Researcher: The nanobody covers a patch of helices and adjoining loops on a retrotransposon gag domain-containing protein from Sesamum, where aromatic and aliphatic side chains lie beside polar and charged ones.

The target sequence is: MGAPVEEQPGISFTEEVMKNELPVNYRTPAVAGYDGTTDPQEHLSRFENAALLHRYTDGIKCRVFVTTFARAAQQWFNQLPPAVIGNFREFHSLFLHSSQAAGSIRRPS

The starting nanobody sequence is: QVQLVESGGGVVQPGRSLRLSCAASGFTSSINIMGWYRQAPGKQRELVASILVFSGRTNYADSVKGRFTISRDNSKNTMYLQMNSLKPEDTAVYYCATLELHFGGRGNVRHWGQGTQVTVSS

Predicted structure:
Amino acid sequence: MGAPVEEQPGISFTEEVMKNELPVNYRTPAVAGYDGTTDPQEHLSRFENAALLHRYTDGIKCRVFVTTFARAAQQWFNQLPPAVIGNFREFHSLFLHSSQAAGSIRRPS
Amino acid sequence: QVQLVESGGGVVQPGRSLRLSCAASGFTSSINIMGWYRQAPGKQRELVASILVFSGRTNYADSVKGRFTISRDNSKNTMYLQMNSLKPEDTAVYYCATLELHFGGRGNVRHWGQGTQVTVSS
């Protein structure tokens, strides 16, 4: 019994993010799920392009971005402290800084 | 390895203030979030306040908003919790913590200090 670590049951978004209502013309983005094993920068870029197309506001971008997560990425998100994400720029930073230790090297050539 | 050492706890009367310190060593570039947690007898450990390493934005539990302030001195790798207007219900062991964020592999890694007791009683 090494870790009395408690998964906080609260939502990782601030109240400011959570108060955003889905617009009447909301469309689920057509973006492949992210499971934590591929390049997070590419996933983020694909999501941001879809967000522009659908004109998501900042709070909606935060809430919808998490719906693209699966497996290790979902675990990653679930382990974040409550109310730690107050806007998409912060979500963007946490998401990308998490991947920097992975040793993932892009090979476009 | 990350090491976290809390200090500044003690016994105080209601309405008084305390300042907790957390000295951190062994930081990695993957530590993105730091915070204070507390655990009262018979209760689960709960988040009190957090701070984003990159932006400095802070977050607080509703029960402490307006009374507690988390801050950080980047040059000394030290985090603080200023606790004003203390109430008996603030009595708990206070822990500082850091969160390293990773996809896959080892996953996210949380580091804890040993805790410092805060007791608020008349």

Numbering runs sequentially along each chain, with no antibody scheme. How do the two meet?

Modeller: Every structure and outcome here is computed, not measured, with each substitution judged by how a model rates the predicted interface. In the binder's CDR3, F103 sits among target Y34, W76 and F95, while L101 touches target W76, L80, L94 and S98. In CDR1, I33 rests on target P81, V84 and L94. CDR2 places L52 against target V84 and E90, and R57 forms a salt bridge with that glutamate. Each candidate is compared with the parent, the best design up to that point.

Researcher: What does N32P do in CDR1?

Modeller: Predicted affinity increases, and this candidate becomes the parent. The asparagine only grazes target L94 and H97, whereas the proline ring rests against H97. Proline offers a compact nonpolar surface and restricts the backbone, and either could help. The binder also shifts, bringing its H102 onto target A101 and losing the hydrogen bond from its R110 to the backbone of target Q79.

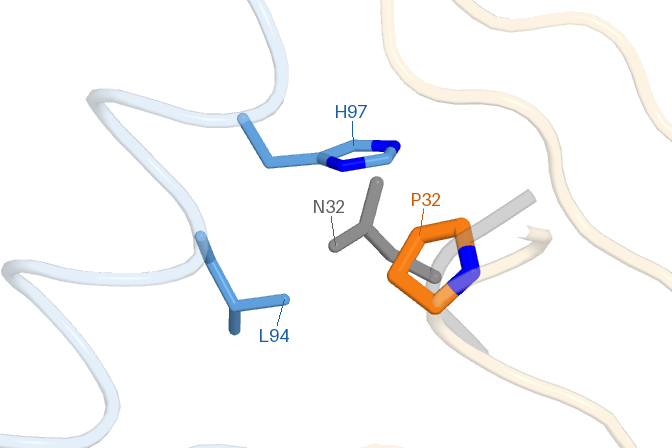
N32P near target L94 and H97, with the old side chain gray, the new one orange and target residues blue. Throughout, dashed lines are the polar contacts of just the one model drawn; the text counts only contacts that most of the models share.

Researcher: And N59F, in CDR2?

Modeller: It is predicted to be beneficial and is carried forward. In the parent, N59 has little contact with target P82 and A83, but phenylalanine lies against both. Their side chains are nonpolar, so a broad hydrophobic ring plausibly suits them better than a short amide. Nearby, binder L52 regains contact with target V84, and binder S55 meets target E90.

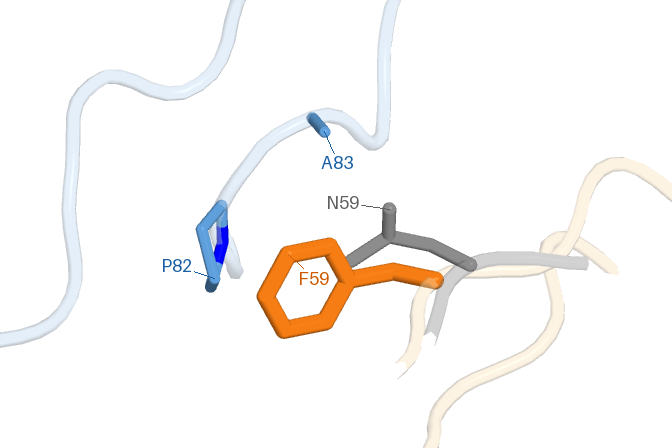
N59F beside target P82 and A83.

Researcher: How does F103T fare in CDR3?

Modeller: This candidate is less likely to bind, by the model, so the parent stays. F103 nestles among target Y34, G36, P40, A73, W76, F95 and S98. Threonine merely brushes a few residues there, including Y34 and G36, and is probably too small and polar to fill this aromatic pocket.

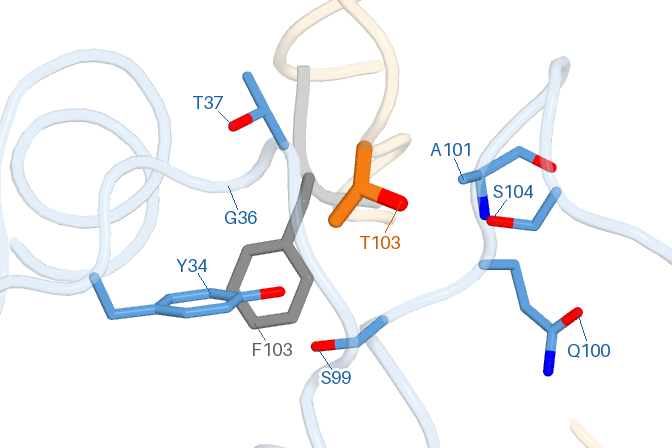
F103T with target Y34, G36, T37, S99 and Q100.

Researcher: What about F103D at the same position?

Modeller: Predicted affinity decreases, and F103 is kept. Aspartate gives up the ring's contacts with target Y34, W76 and F95 and only skims G36, S98, S99 and A102. Burying a carboxylate among aromatic rings is costly, though the loss of the ring may explain both this result and the threonine one. The binder moves and its R110 gains a salt bridge with target E6, without making up the difference.

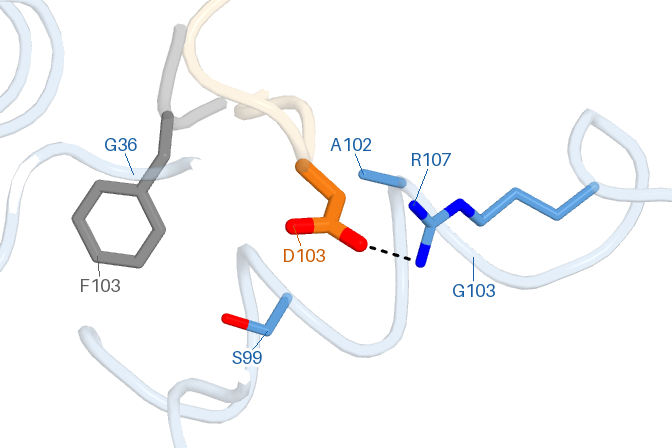
F103D near target G36, S99 and A102, with the old binder laid onto the new pose.

Researcher: Suppose F54V in CDR2 comes together with H102R and G107P in CDR3.

Modeller: The combination is predicted to be helpful, and all three enter the parent. F54 touches target R89 and S93; the smaller valine keeps both, adds E90 and hydrogen-bonds to R89 through its own backbone. Binder R102 trades the histidine's contact with target A101 for one with S99 and a hydrogen bond to the Q100 backbone. Binder P107, like the glycine before it, hardly meets the target.

The pose shifts too. Binder F59 reaches target V84 and binder G104 pairs backbones with target A72, while binder I33 and L47 leave target P81 and P82. Both loops may be seated better, but this candidate cannot assign the gain to any one substitution.

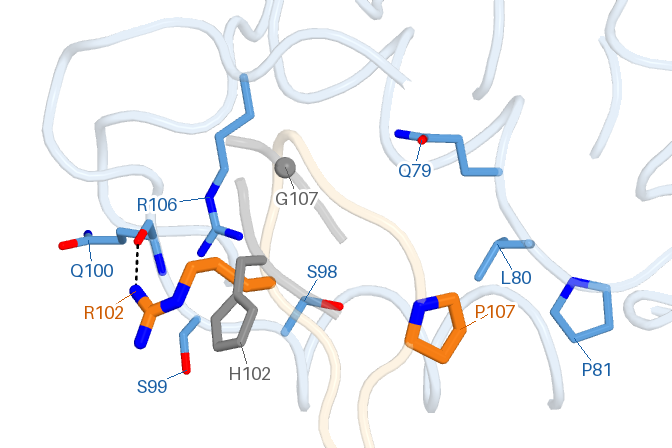
H102R and G107P with target Q79, L80, P81, S98, S99 and Q100.

Researcher: What happens with L101F in CDR3?

Modeller: Predicted affinity decreases sharply, so leucine stays. L101 touches target L94 and S98 and makes a backbone hydrogen bond with S99. Phenylalanine instead lies against W76, L80 and L94, without that bond. The binder shifts, and its V54 loses target R89 and E90. The ring finds hydrophobic partners, but apparently at the cost of how both loops sit.

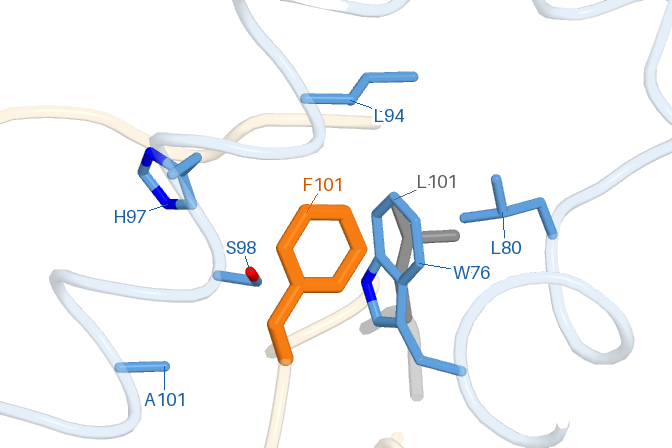
L101F among target W76, L80, L94 and S98, with the old binder superposed on the new pose.

Researcher: And R106T, further along that loop?

Modeller: It is predicted to be strongly deleterious and is dropped. The long arginine lies against target Q79 and hydrogen-bonds to it, while threonine makes no consistent target contact, probably for lack of reach. Binder V54 again loses target R89 and E90, and binder I33 and L47 return to target P81 and P82. The Q79 contact may therefore help hold the whole orientation.

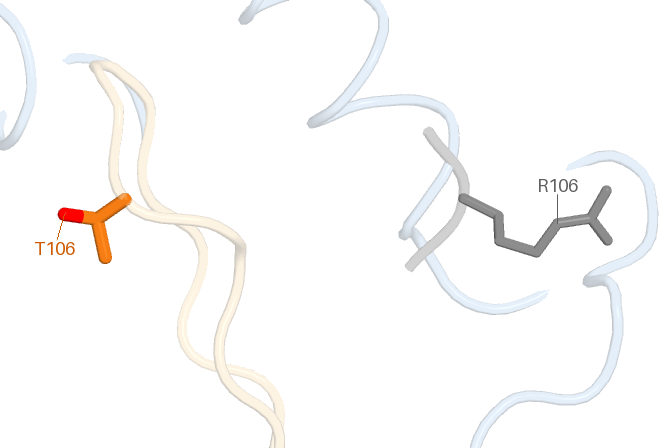
R106T with the old binder laid onto the new pose and no target residue close enough to draw.

Researcher: How about L52Y and V54Q in CDR2, with R102Q in CDR3?

Modeller: By the model, that candidate is far less likely to bind, and the parent stands. In the parent, L52 touches target V84 and E90, V54 fits against target R89, E90 and S93, and R102 engages target S99 and Q100. The candidate cannot be placed reliably, so there are no new contacts to explain the loss or single out a cause.

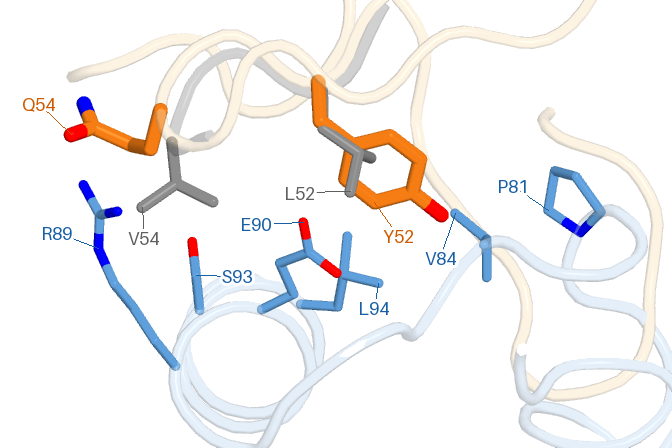
L52Y and V54Q laid onto the parent's pose, near target V84, R89, E90 and S93.

Researcher: What if P32N, V54F and F59N restore the starting residues in CDR1 and CDR2?

Modeller: Together they are predicted to be very harmful, and none is kept. They replace the proline on target H97, the valine beside target R89 and the phenylalanine on target V84, and no dependable pose emerges. This sequence is the starting one plus H102R and G107P, so those two alone do not reproduce the parent's advantage.

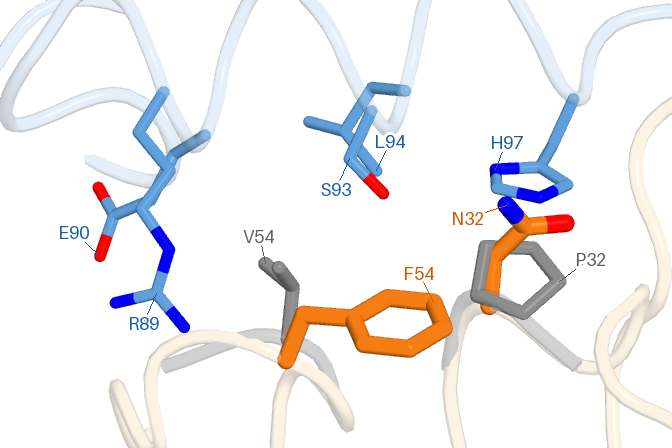
V54F and P32N overlaid on the parent's pose, with target R89, E90, S93, L94 and H97.

Researcher: What comes of V54L in CDR2 with F103M and G104R in CDR3?

Modeller: There is a large decrease in predicted affinity, leaving the parent in place. L54 only grazes target S93 and lacks the valine's bond to R89. M103 still reaches target Y34, W76, F95 and S98, but covers less of the pocket and loses the backbone bond to S99. R104 pairs its backbone with target G36 instead of A72 and touches A102. Both loops are disturbed in a shifted pose, so the individual effects cannot be separated.

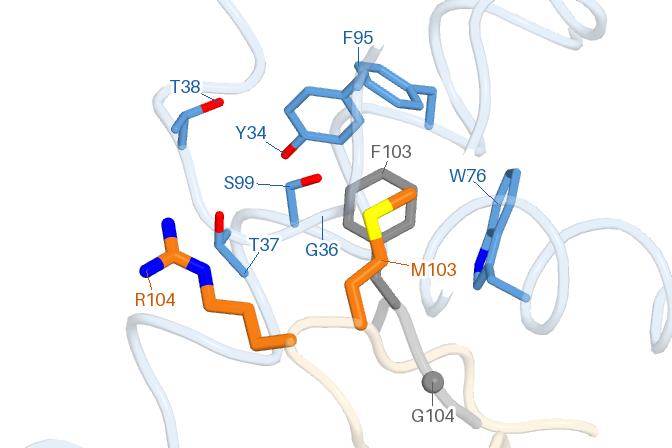
F103M and G104R with target Y34, G36, W76, F95 and S99.

Researcher: And L101V, R102Y and R106T, all in CDR3?

Modeller: The set is predicted to be deleterious and is not adopted. V101 touches target W76 and L80, and its backbone bonds to S98 rather than S99. Y102 lies on target A101 and A102 in place of S99 and Q100. T106 loses target Q79, and binder V54 comes away from target R89 and E90. The setback is smaller than with R106T alone, so the other substitutions may partly compensate.

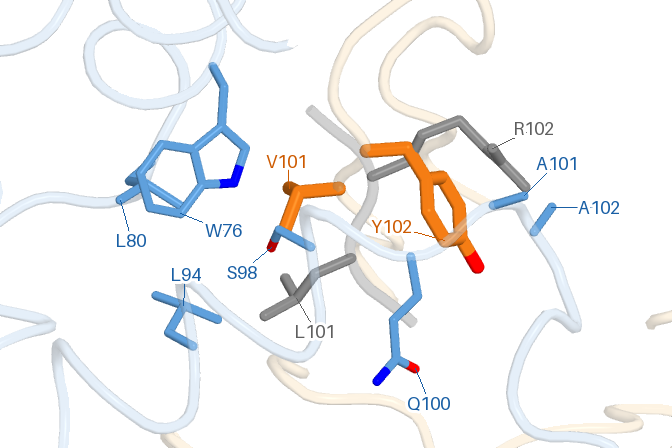
L101V and R102Y with target W76, L80, S98, A101 and A102.

Researcher: How do S55R and F59H in CDR2 fare alongside R106Y in CDR3?

Modeller: They make the nanobody much less likely to bind, by the model, so the parent is unchanged. S55 hydrogen-bonds to target E90. Arginine there still touches E90 but bonds to S93, and it brings a positive charge close to target R89, which may repel it. H59 contacts target A83 instead of V84, and Y106 has no lasting contact to replace the one with target Q79. Any of these could contribute.

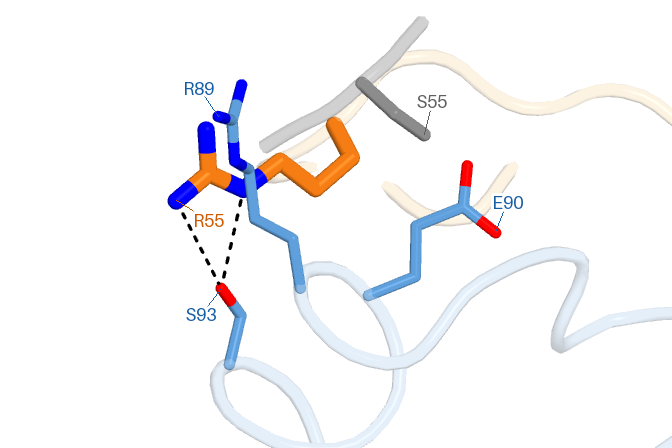
S55R beside target R89, E90 and S93.

Researcher: What about P32L, V54F and L101F, one in each CDR?

Modeller: Predicted affinity decreases greatly, and the candidate is set aside. Its placement is too uncertain to say what replaces the parent's contacts with target H97, R89 and S99. All three side chains grow, and L101F is already very harmful alone in the predictions, so poor fit is a reasonable guess.

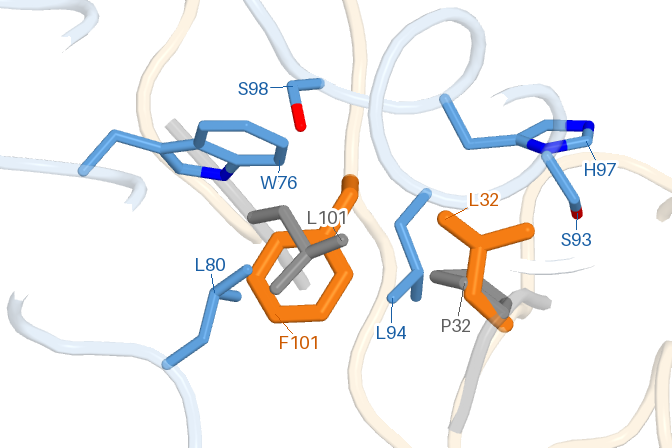
L101F and P32L laid onto the parent's pose, near target W76, L80, L94 and H97.

Researcher: What does V54Q do by itself?

Modeller: It is predicted to be highly deleterious, so valine stays. The longer, polar glutamine only brushes target S93, giving up the contacts with R89 and E90 and the backbone hydrogen bond. As the binder shifts, its F59 leaves target V84 and its L101 loses the backbone bond to target S99. Position 54 seems to influence how even CDR3 sits.

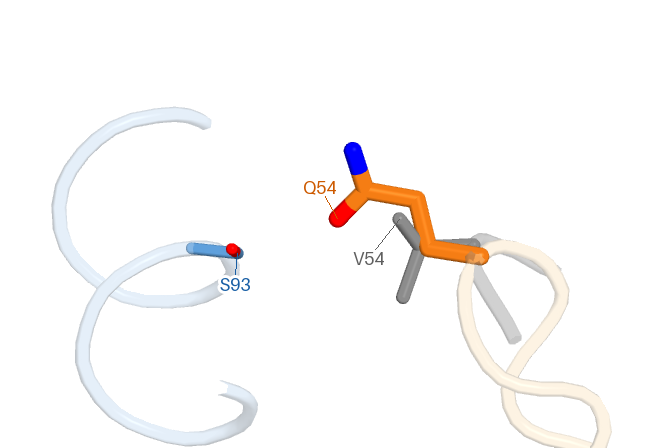
V54Q near target S93, with the old binder superposed on the new pose.

Researcher: And V54I?

Modeller: This candidate is far less likely to bind, by the model, and is not carried forward. Isoleucine is hydrophobic and branched like valine, with just one more carbon, yet of the valine's target partners it keeps only S93. The pose changes, taking binder F59 off target V84 and binder L101 off target L94 and S98. Taken with the glutamine result, this suggests a tight size limit in the parent's pose. The leucine and phenylalanine combinations agree, though they do not isolate the position.

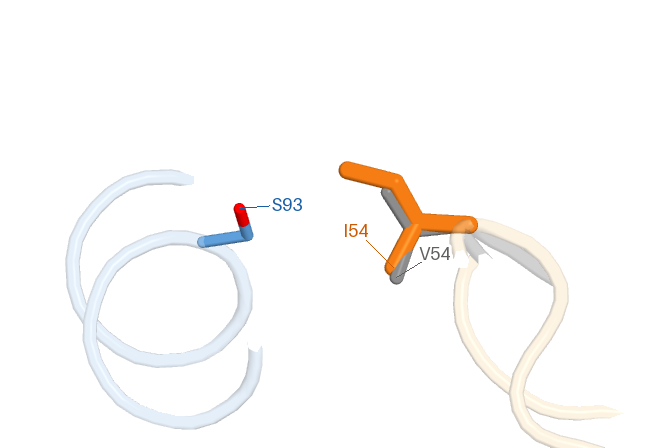
V54I near target S93, with the old binder laid onto the new pose.

Researcher: What is the effect of L52W in CDR2?

Modeller: It is predicted to be severely harmful, and leucine is retained. L52 fits against target V84 and E90, while the tryptophan candidate has no trustworthy pose from which to read contacts. The indole may be too bulky, which would also fit the combination containing L52Y.

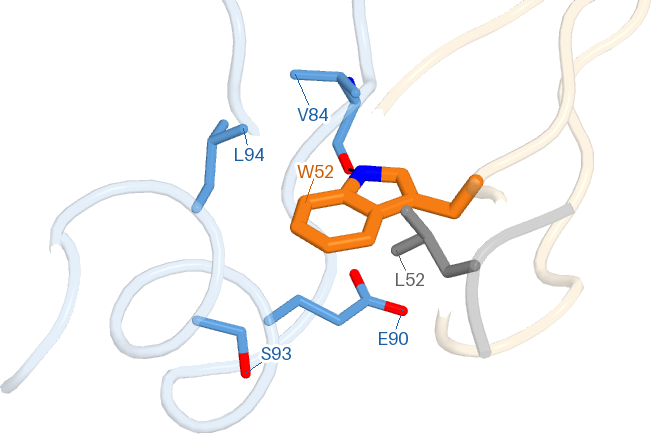
L52W with target V84, E90, S93 and L94.

Researcher: Which design comes out best overall?

Modeller: The one carrying N32P, F54V, N59F, H102R and G107P. By the model, it is far more likely to bind than the starting nanobody, and its interface is predicted with confidence.

Its sequence is: QVQLVESGGGVVQPGRSLRLSCAASGFTSSIPIMGWYRQAPGKQRELVASILVVSGRTFYADSVKGRFTISRDNSKNTMYLQMNSLKPEDTAVYYCATLELRFGGRPNVRHWGQGTQVTVSS

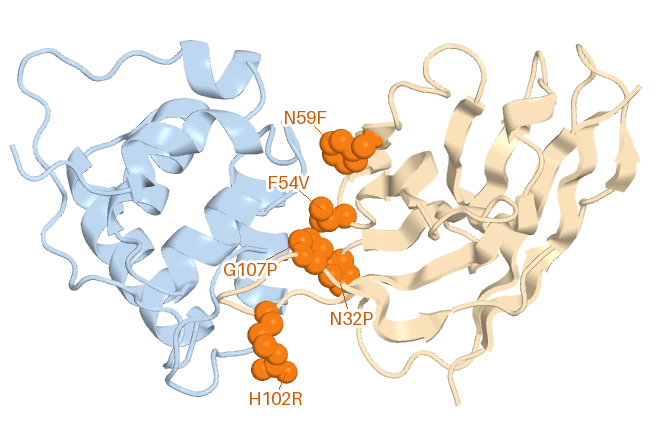
The whole final complex, with the target pale blue, the binder pale orange and side chains that differ from the start as orange spheres.

Researcher: So what does this target want from a binder?

Modeller: In CDR3, the predictions favor phenylalanine at 103 for the pocket lined by target Y34, W76 and F95, leucine at 101 against target L94, and a long hydrogen-bond donor, arginine, at 106 for target Q79. Backbone bonds to target S99 and A72 accompany these. In CDR1, they favor proline at 32 against target H97. In CDR2, they favor leucine at 52 and phenylalanine at 59 on target V84, with a compact valine at 54 beside target R89, while binder S55 and R57 give target E90 polar and charged partners.

They argue against small polar or acidic residues at binder position 103, shortening 106 to threonine, and extra bulk at 52, 54 or 101. A positive charge at 55 is also suspect, though it appears only in combination. New hydrophobic contacts are not enough, since several weaker candidates regain target P81 and P82 while losing their hold around target R89 or S99. The predictions favor side chains sized to let CDR2 and CDR3 sit against the target at the same time.